# Nanobody design against a DNA ligase D phosphoesterase domain

A lysine on a β-strand, just after a stretch rich in acidic residues, marks the site on the target, a DNA ligase D 3'-phosphoesterase domain-containing protein. All structures and outcomes here are computed predictions, not laboratory measurements.

Target sequence: MARARFVVHEHAARRAGLHYDLRIEMDGVLKDWAFRKPPPIEPGVKRYGVQQEDHDLSWLDFEGEIKEGYGAGTMKIWDKGEYELLEMDKEKMVLRLYGSKLRGRYILLRFKDGWLFFKTGV

Starting nanobody: QVQLVESGGGLVQAGGSLRLSCAASGFTFSDYSMAWYRQAPGKEREWVAAISSKGDITRYADSVKGRFTISRDNAKNTVYLQMNSLKPEDTAVYYCNVAAKSGSRGYEEYWGQGTQVTVSA

Folding the sequences together gives this model.
Amino acid sequence: MARARFVVHEHAARRAGLHYDLRIEMDGVLKDWAFRKPPPIEPGVKRYGVQQEDHDLSWLDFEGEIKEGYGAGTMKIWDKGEYELLEMDKEKMVLRLYGSKLRGRYILLRFKDGWLFFKTGV
Amino acid sequence: QVQLVESGGGLVQAGGSLRLSCAASGFTFSDYSMAWYRQAPGKEREWVAAISSKGDITRYADSVKGRFTISRDNAKNTVYLQMNSLKPEDTAVYYCNVAAKSGSRGYEEYWGQGTQVTVSA
Repeated sequence: MARARFVVHEHAARRAGLHYDLRIEMDGVLKDWAFRKPPPIEPGVKRYGVQQEDHDLSWLDFEGEIKEGYGAGTMKIWDKGEYELLEMDKEKMVLRLYGSKLRGRYILLRFKDGWLFFKTGV
Repeated sequence: QVQLVESGGGLVQAGGSLRLSCAASGFTFSDYSMAWYRQAPGKEREWVAAISSKGDITRYADSVKGRFTISRDNAKNTVYLQMNSLKPEDTAVYYCNVAAKSGSRGYEEYWGQGTQVTVSA
């Protein structure tokens, strides 16, 4: 199975505050979710977040200062790597992540007006 | 309560075929994607195949691609795994899996008890 790339950015935004952007390469763009806390490294914790607009693939390696606009602040890579897509549906994606921090089986699951992101114990 | 019951396993010679079934109950089957996993003795459970809720998207592990076909019948609440050109390395217990919403807790994952597939040389 071909692997695709992912990145998690730690975004210290001056207006919105600290949050974490999960970005996964899919269909030539980055699909994007914002979370107020770091993605879980261990099972038992679910993060709630909001899917955002697709981003250009150039964001995969981006680090630096965003000088102007609502998102002004600093952006650092918190984790990155490859992933395998195991399940895909409109309400759920199951991923195997091969990052430095995020390793193993993870689920993105549609929940209320957003998404849950969490590591499974399997 | 959610139940997943696999069937169709057995002993088969290399090159042969088997068709596994997973009967599902206790949830709205047509709302959720389904997957097959397998576990050989002494190894970790590994993903084999998955199918979307409508059946229009399928995915396979590289080790089974071209030999196994996942399908579903939403009228019968059943997911299938057609296994062709079987090899000794396909020997494992095969498990059906679903992750579905469960009340106020938001999410639970369910597994069947599994069905044994043994492929002899």

That lysine is target Lys92. In the starting nanobody, Ser33 hydrogen-bonds to it and to target Glu87, Ser53 engages target Asp89, and Tyr37 and Glu109 hold target Arg105. Every mutation is in the nanobody, and each design builds on the current lead, initially this starting sequence.

## CDR2 and CDR3 along the target's strands

Design 1, with tyrosine in place of Ser52 and aspartate in place of Glu109, is predicted to bind the target far worse. Ser52 only grazes target Met88 and Asp89, while Glu109 forms a salt bridge with target Arg105. The variant has no reliable pose. A bulky ring may crowd the interface, or the shorter acid may miss the arginine, but the effects cannot be separated.

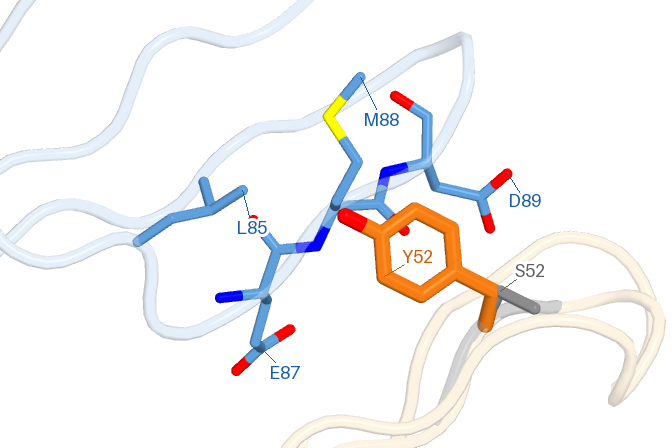
Tyrosine (orange) in place of Ser52 (gray), overlaid on the earlier pose near target Leu85, Glu87, Met88 and Asp89 (blue). Only one of the repeated predictions is pictured each time, with dashes for its possible hydrogen bonds; the text counts only contacts that most of the models share.

For design 2, threonine in place of Ser53, the computed verdict is greatly reduced binding. Ser53 hydrogen-bonds to target Asp89 through both backbone and side chain, and the variant cannot be placed with confidence. The added methyl group may disturb that pairing.

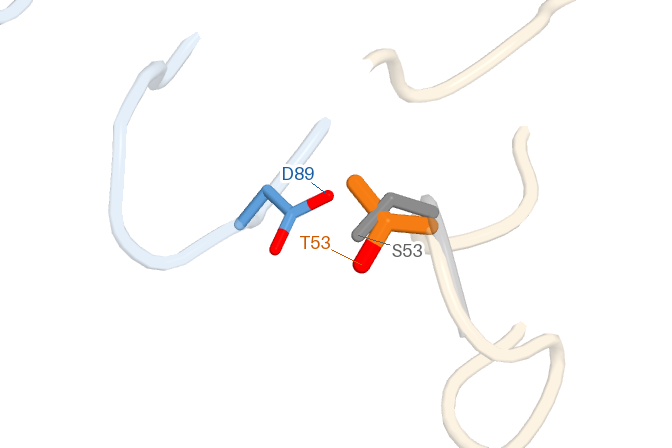
Threonine in place of Ser53, overlaid on the earlier pose beside target Asp89.

Design 3, with threonine in place of Ser53 and isoleucine in place of Ala99, looks in prediction like a better binder than the current lead. Ile99 keeps alanine's backbone hydrogen bond to target Lys92 and adds packing against Lys92 and Ile107. Thr53 makes no lasting contact, nanobody Arg59 loses its hydrogen bond to the target Leu85 backbone, and nanobody Tyr107 leaves target Phe118. Since threonine alone fares badly, isoleucine's larger nonpolar surface probably supplies the gain. Both mutations carry forward.

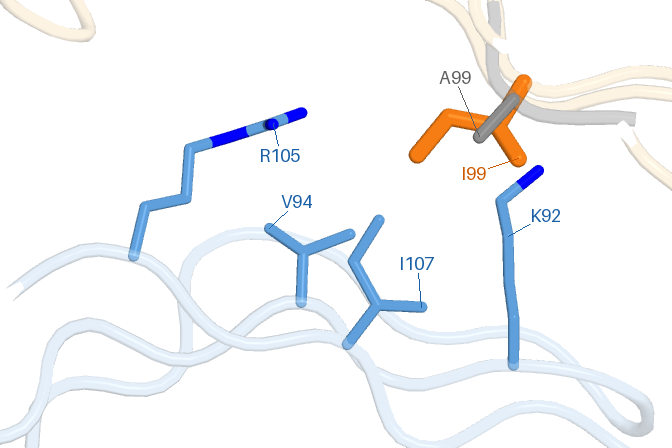
Isoleucine in place of Ala99, with target Lys92, Val94, Arg105 and Ile107.

In design 4, there is reason to expect that phenylalanine in place of Arg59 makes binding much weaker. Arg59 rests against target Leu85, and no dependable pose emerges without it. A rigid ring may be a poor substitute for a long, flexible, charged side chain.

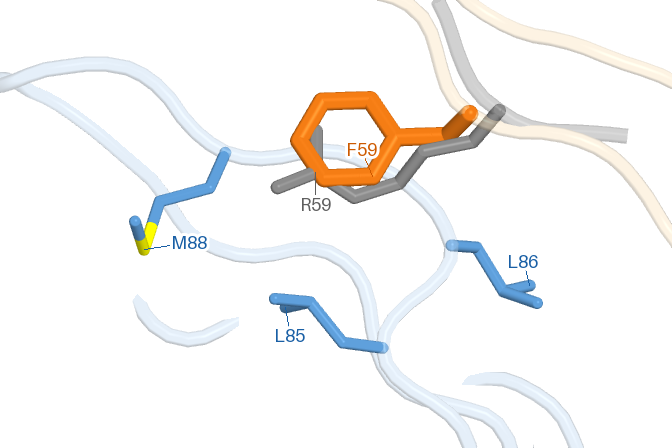
Phenylalanine in place of Arg59, with target Leu85, Leu86 and Met88.

Design 5, with glutamine in place of Ile99 and tryptophan in place of Glu109, is modelled to bind far worse. Its placement is uncertain. It puts a polar amide where isoleucine meets target Lys92 and Ile107, and removes the acid paired with target Arg105. Either could be responsible.

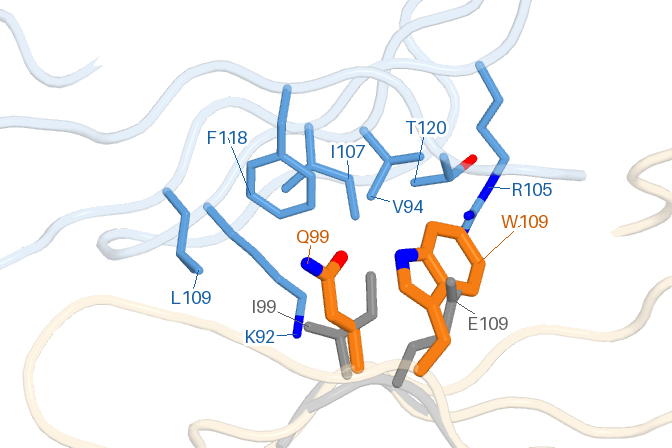
Glutamine in place of Ile99 and tryptophan in place of Glu109, overlaid on the earlier pose near target Lys92, Arg105, Ile107 and Phe118.

## CDR1 and its neighbouring loops

For design 6, tyrosine in place of Ser33 and leucine in place of Tyr107, the predicted verdict is sharply reduced binding. In the current lead, Ser33 hydrogen-bonds to target Glu87 and Lys92, while Tyr107 hydrogen-bonds to target Glu91 and lies against Glu91 and Leu109. The variant finds no convincing pose, perhaps from crowding at position 33, loss of the ring at 107, or both.

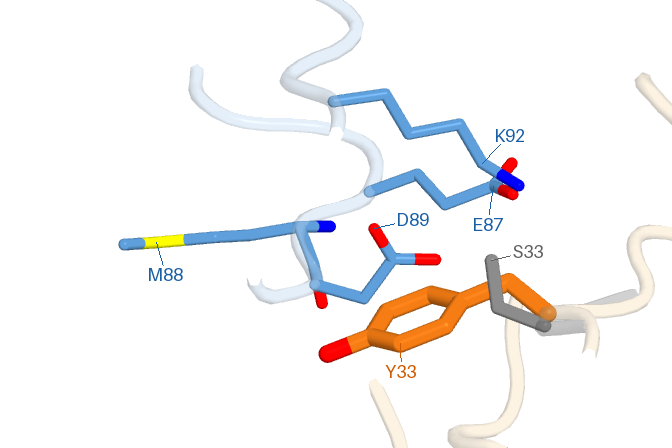
Tyrosine in place of Ser33, overlaid on the earlier pose near target Glu87, Met88, Asp89 and Lys92.

Design 7, with serine in place of Phe29, looks like a far worse binder than the current lead when modelled. Phe29 has no persistent contact with the target, so contacts do not explain why the pose becomes unreliable. The ring may support the shape of CDR1 from within.

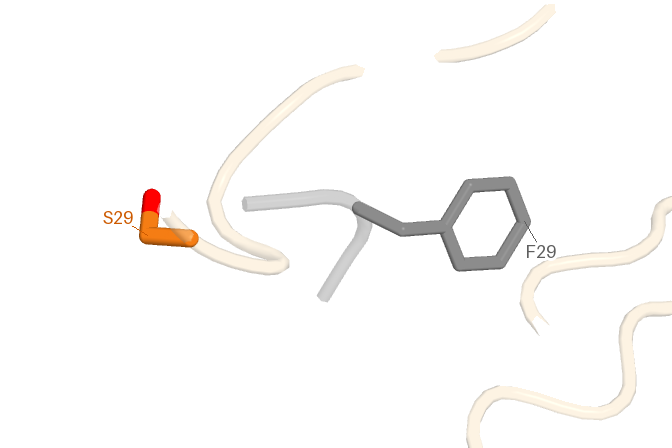
Serine in place of Phe29, overlaid on the earlier pose, with no target residue close enough to draw.

## CDR2 beside target Leu85 to Glu87

In design 8, threonine in place of Ala50 can be expected to make binding stronger. Thr50 retains alanine's packing against target Glu87 and adds a hydrogen bond to the target Leu86 backbone, suggesting that a small hydroxyl-bearing residue suits this strand. Elsewhere, nanobody Lys101 gains a salt bridge with target Glu91, while Ser33 loses its hydrogen bond to target Lys92. This becomes the current lead.

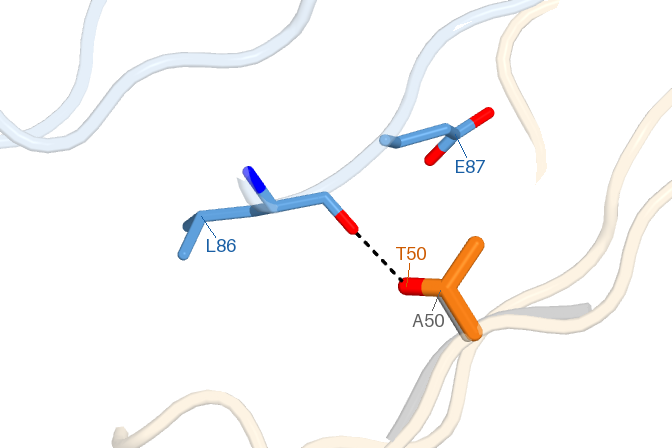
Threonine in place of Ala50, with target Leu86 and Glu87.

Design 9, with isoleucine in place of Arg59, is predicted to bind far worse. As with phenylalanine, no trustworthy pose results. Although arginine's contact is simply packing against target Leu85, two hydrophobic replacements fare badly, so its reach or charge may matter.

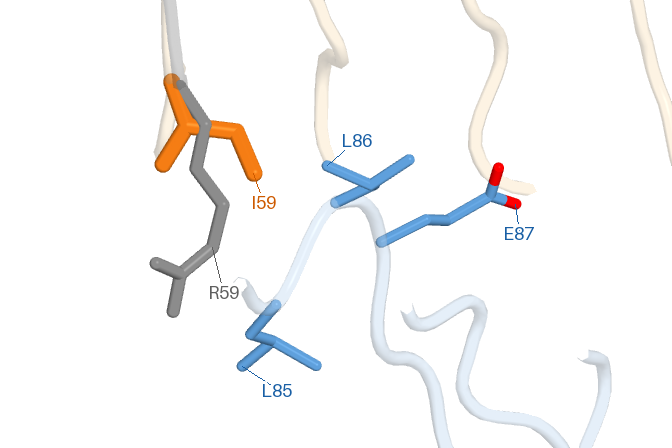
Isoleucine in place of Arg59, overlaid on the earlier pose near target Leu85, Leu86 and Glu87.

## CDR3 and CDR1 around target Lys92

For design 10, tryptophan in place of Tyr107, the computed verdict is improved binding. Trp107 gives up tyrosine's hydrogen bond to target Glu91 but still lies against Glu91 and Leu109. It also reaches target Lys92 and hydrogen-bonds to the target Arg110 backbone. Nanobody Ser33 now bonds to Lys92 through side chain and backbone, and Ile99 gains contact with target Leu109. The broader ring plausibly seats both loops more snugly, and it carries forward.

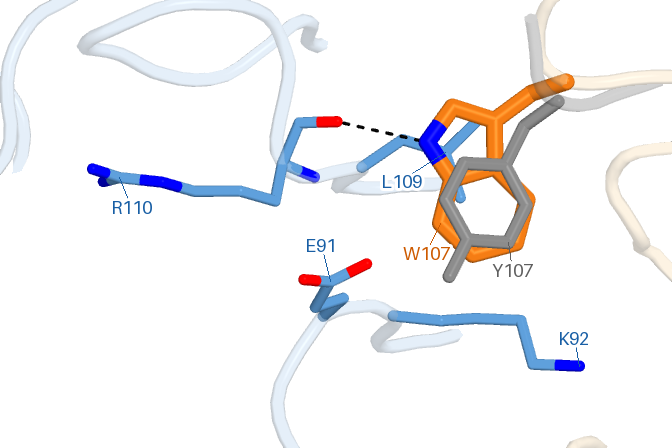
Tryptophan in place of Tyr107, with target Glu91, Lys92, Leu109 and Arg110.

Design 11, with glycine in place of Ile99 and arginine in place of Lys101, looks in prediction like a much worse binder than the current lead. No pose is well supported. Glycine lacks the side chain that meets target Lys92, Ile107 and Leu109, whereas arginine could in principle preserve the salt bridge to target Glu91. This design alone cannot apportion the loss.

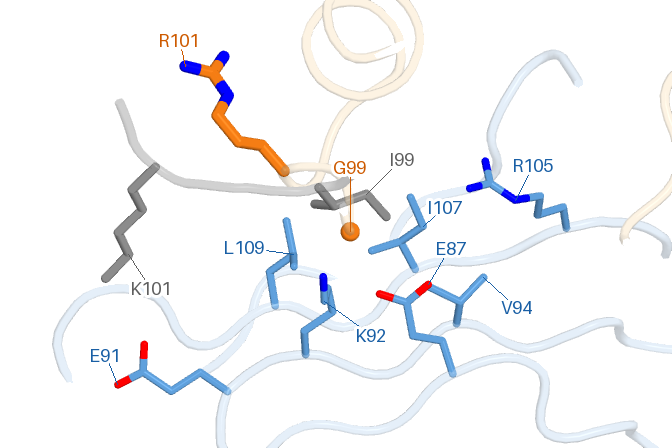
Glycine in place of Ile99 and arginine in place of Lys101, overlaid on the earlier pose near target Glu91, Lys92, Ile107 and Leu109.

In design 12, there is reason to expect that lysine in place of Tyr32 makes binding much weaker. Tyr32 only brushes target Asp89 and Lys92, and Lys32 holds no stable contact. However, nanobody Ser33 and Ile99 both lose backbone hydrogen bonds to Lys92, and Ile99 leaves target Leu109. Tyrosine may therefore help position these neighbours.

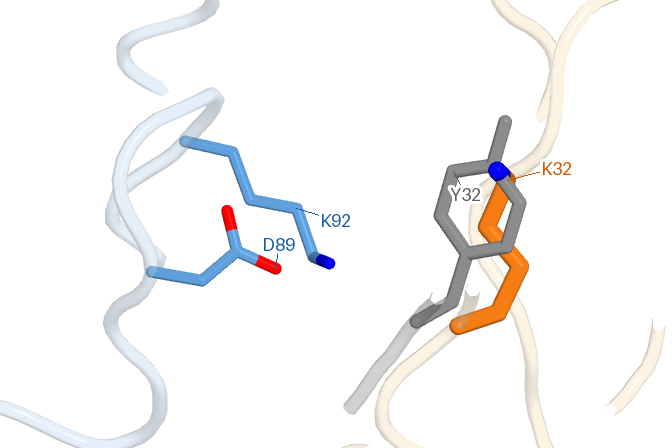
Lysine in place of Tyr32, with target Asp89 and Lys92.

Design 13, with asparagine in place of Tyr32 and tyrosine in place of Asn97, is computed to bind far worse. Two glancing contacts become hydrogen bonds, Asn32 to target Lys92 and Tyr97 to target Arg105. Nanobody Trp107 also gains a bond to target Glu91, and Glu109 touches target Ile107. Yet Ser33 loses its hydrogen bonds to target Glu87 and Lys92, which may outweigh those additions.

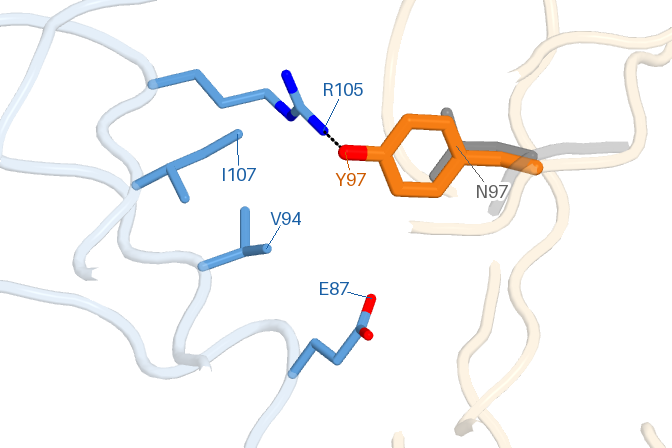
Tyrosine in place of Asn97, with target Glu87, Val94, Arg105 and Ile107.

For design 14, phenylalanine in place of Tyr32 and isoleucine in place of Trp107, the modelled verdict is greatly reduced binding. Phe32 makes no consistent contact, and the new isoleucine keeps only tryptophan's packing against target Leu109. Nanobody Ser33 loses its packing against target Glu87 and its backbone bond to Lys92, and Ile99 parts from Leu109. Losing the indole is a plausible cause, but the missing tyrosine hydroxyl may also count.

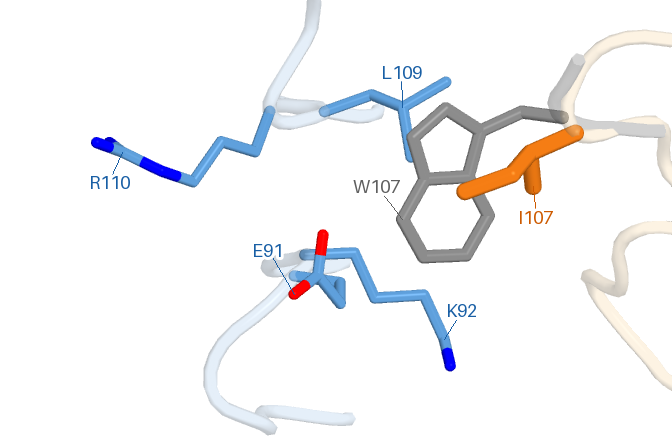
Isoleucine in place of Trp107, with target Glu91, Lys92, Leu109 and Arg110.

Design 15, with glycine in place of Ile99, looks like a far worse binder than the current lead in prediction. Without the side chain that covers target Lys92, Ile107 and Leu109, the nanobody has no credible pose, probably through lost packing or a looser loop. Glycine alone is thus enough for a large loss like that of design 11, leaving the effect of Arg101 unknown.

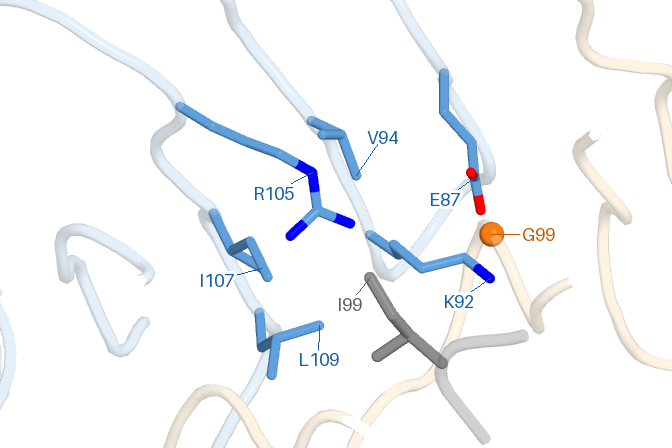
Glycine in place of Ile99, overlaid on the earlier pose near target Lys92, Val94, Ile107 and Leu109.

## The whole interface

Design 10 is the best overall, carrying Thr50, Thr53, Ile99 and Trp107. It is predicted to bind far better than the starting nanobody, with a confidently modelled interface.

Final nanobody: QVQLVESGGGLVQAGGSLRLSCAASGFTFSDYSMAWYRQAPGKEREWVATISTKGDITRYADSVKGRFTISRDNAKNTVYLQMNSLKPEDTAVYYCNVIAKSGSRGWEEYWGQGTQVTVSA

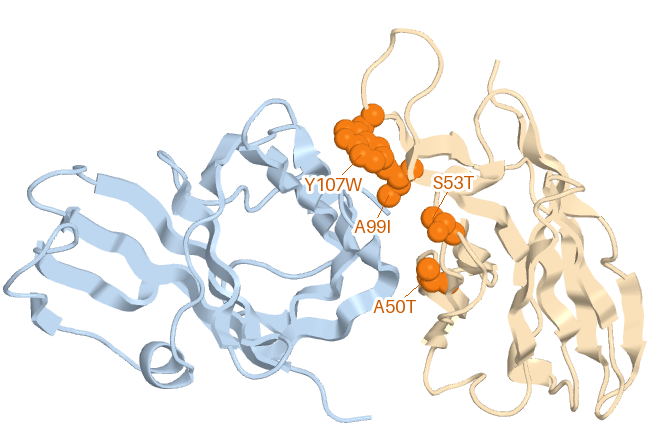
The final complex, with the target pale blue, the nanobody pale orange and side chains that differ from the start as orange spheres.

The predictions favor surrounding target Lys92 with a small hydrogen-bonding residue at nanobody position 33, a branched hydrophobic one at 99 and a large aromatic hydrogen-bond donor at 107. They also favor threonine at 50 to reach the target Leu86 backbone. Around this core, the preferred design pairs Lys101 with target Glu91, holds target Arg105 with Tyr37 and Glu109, and sets framework Trp47 against target Leu86 and Arg45 and Trp111 against target Val122.

They argue against glycine at 99, hydrophobic replacements for Arg59, threonine at 53 without Ile99, and changes that cost Ser33 its network of hydrogen bonds. They also favor keeping Phe29 and Tyr32, despite how little either touches the target.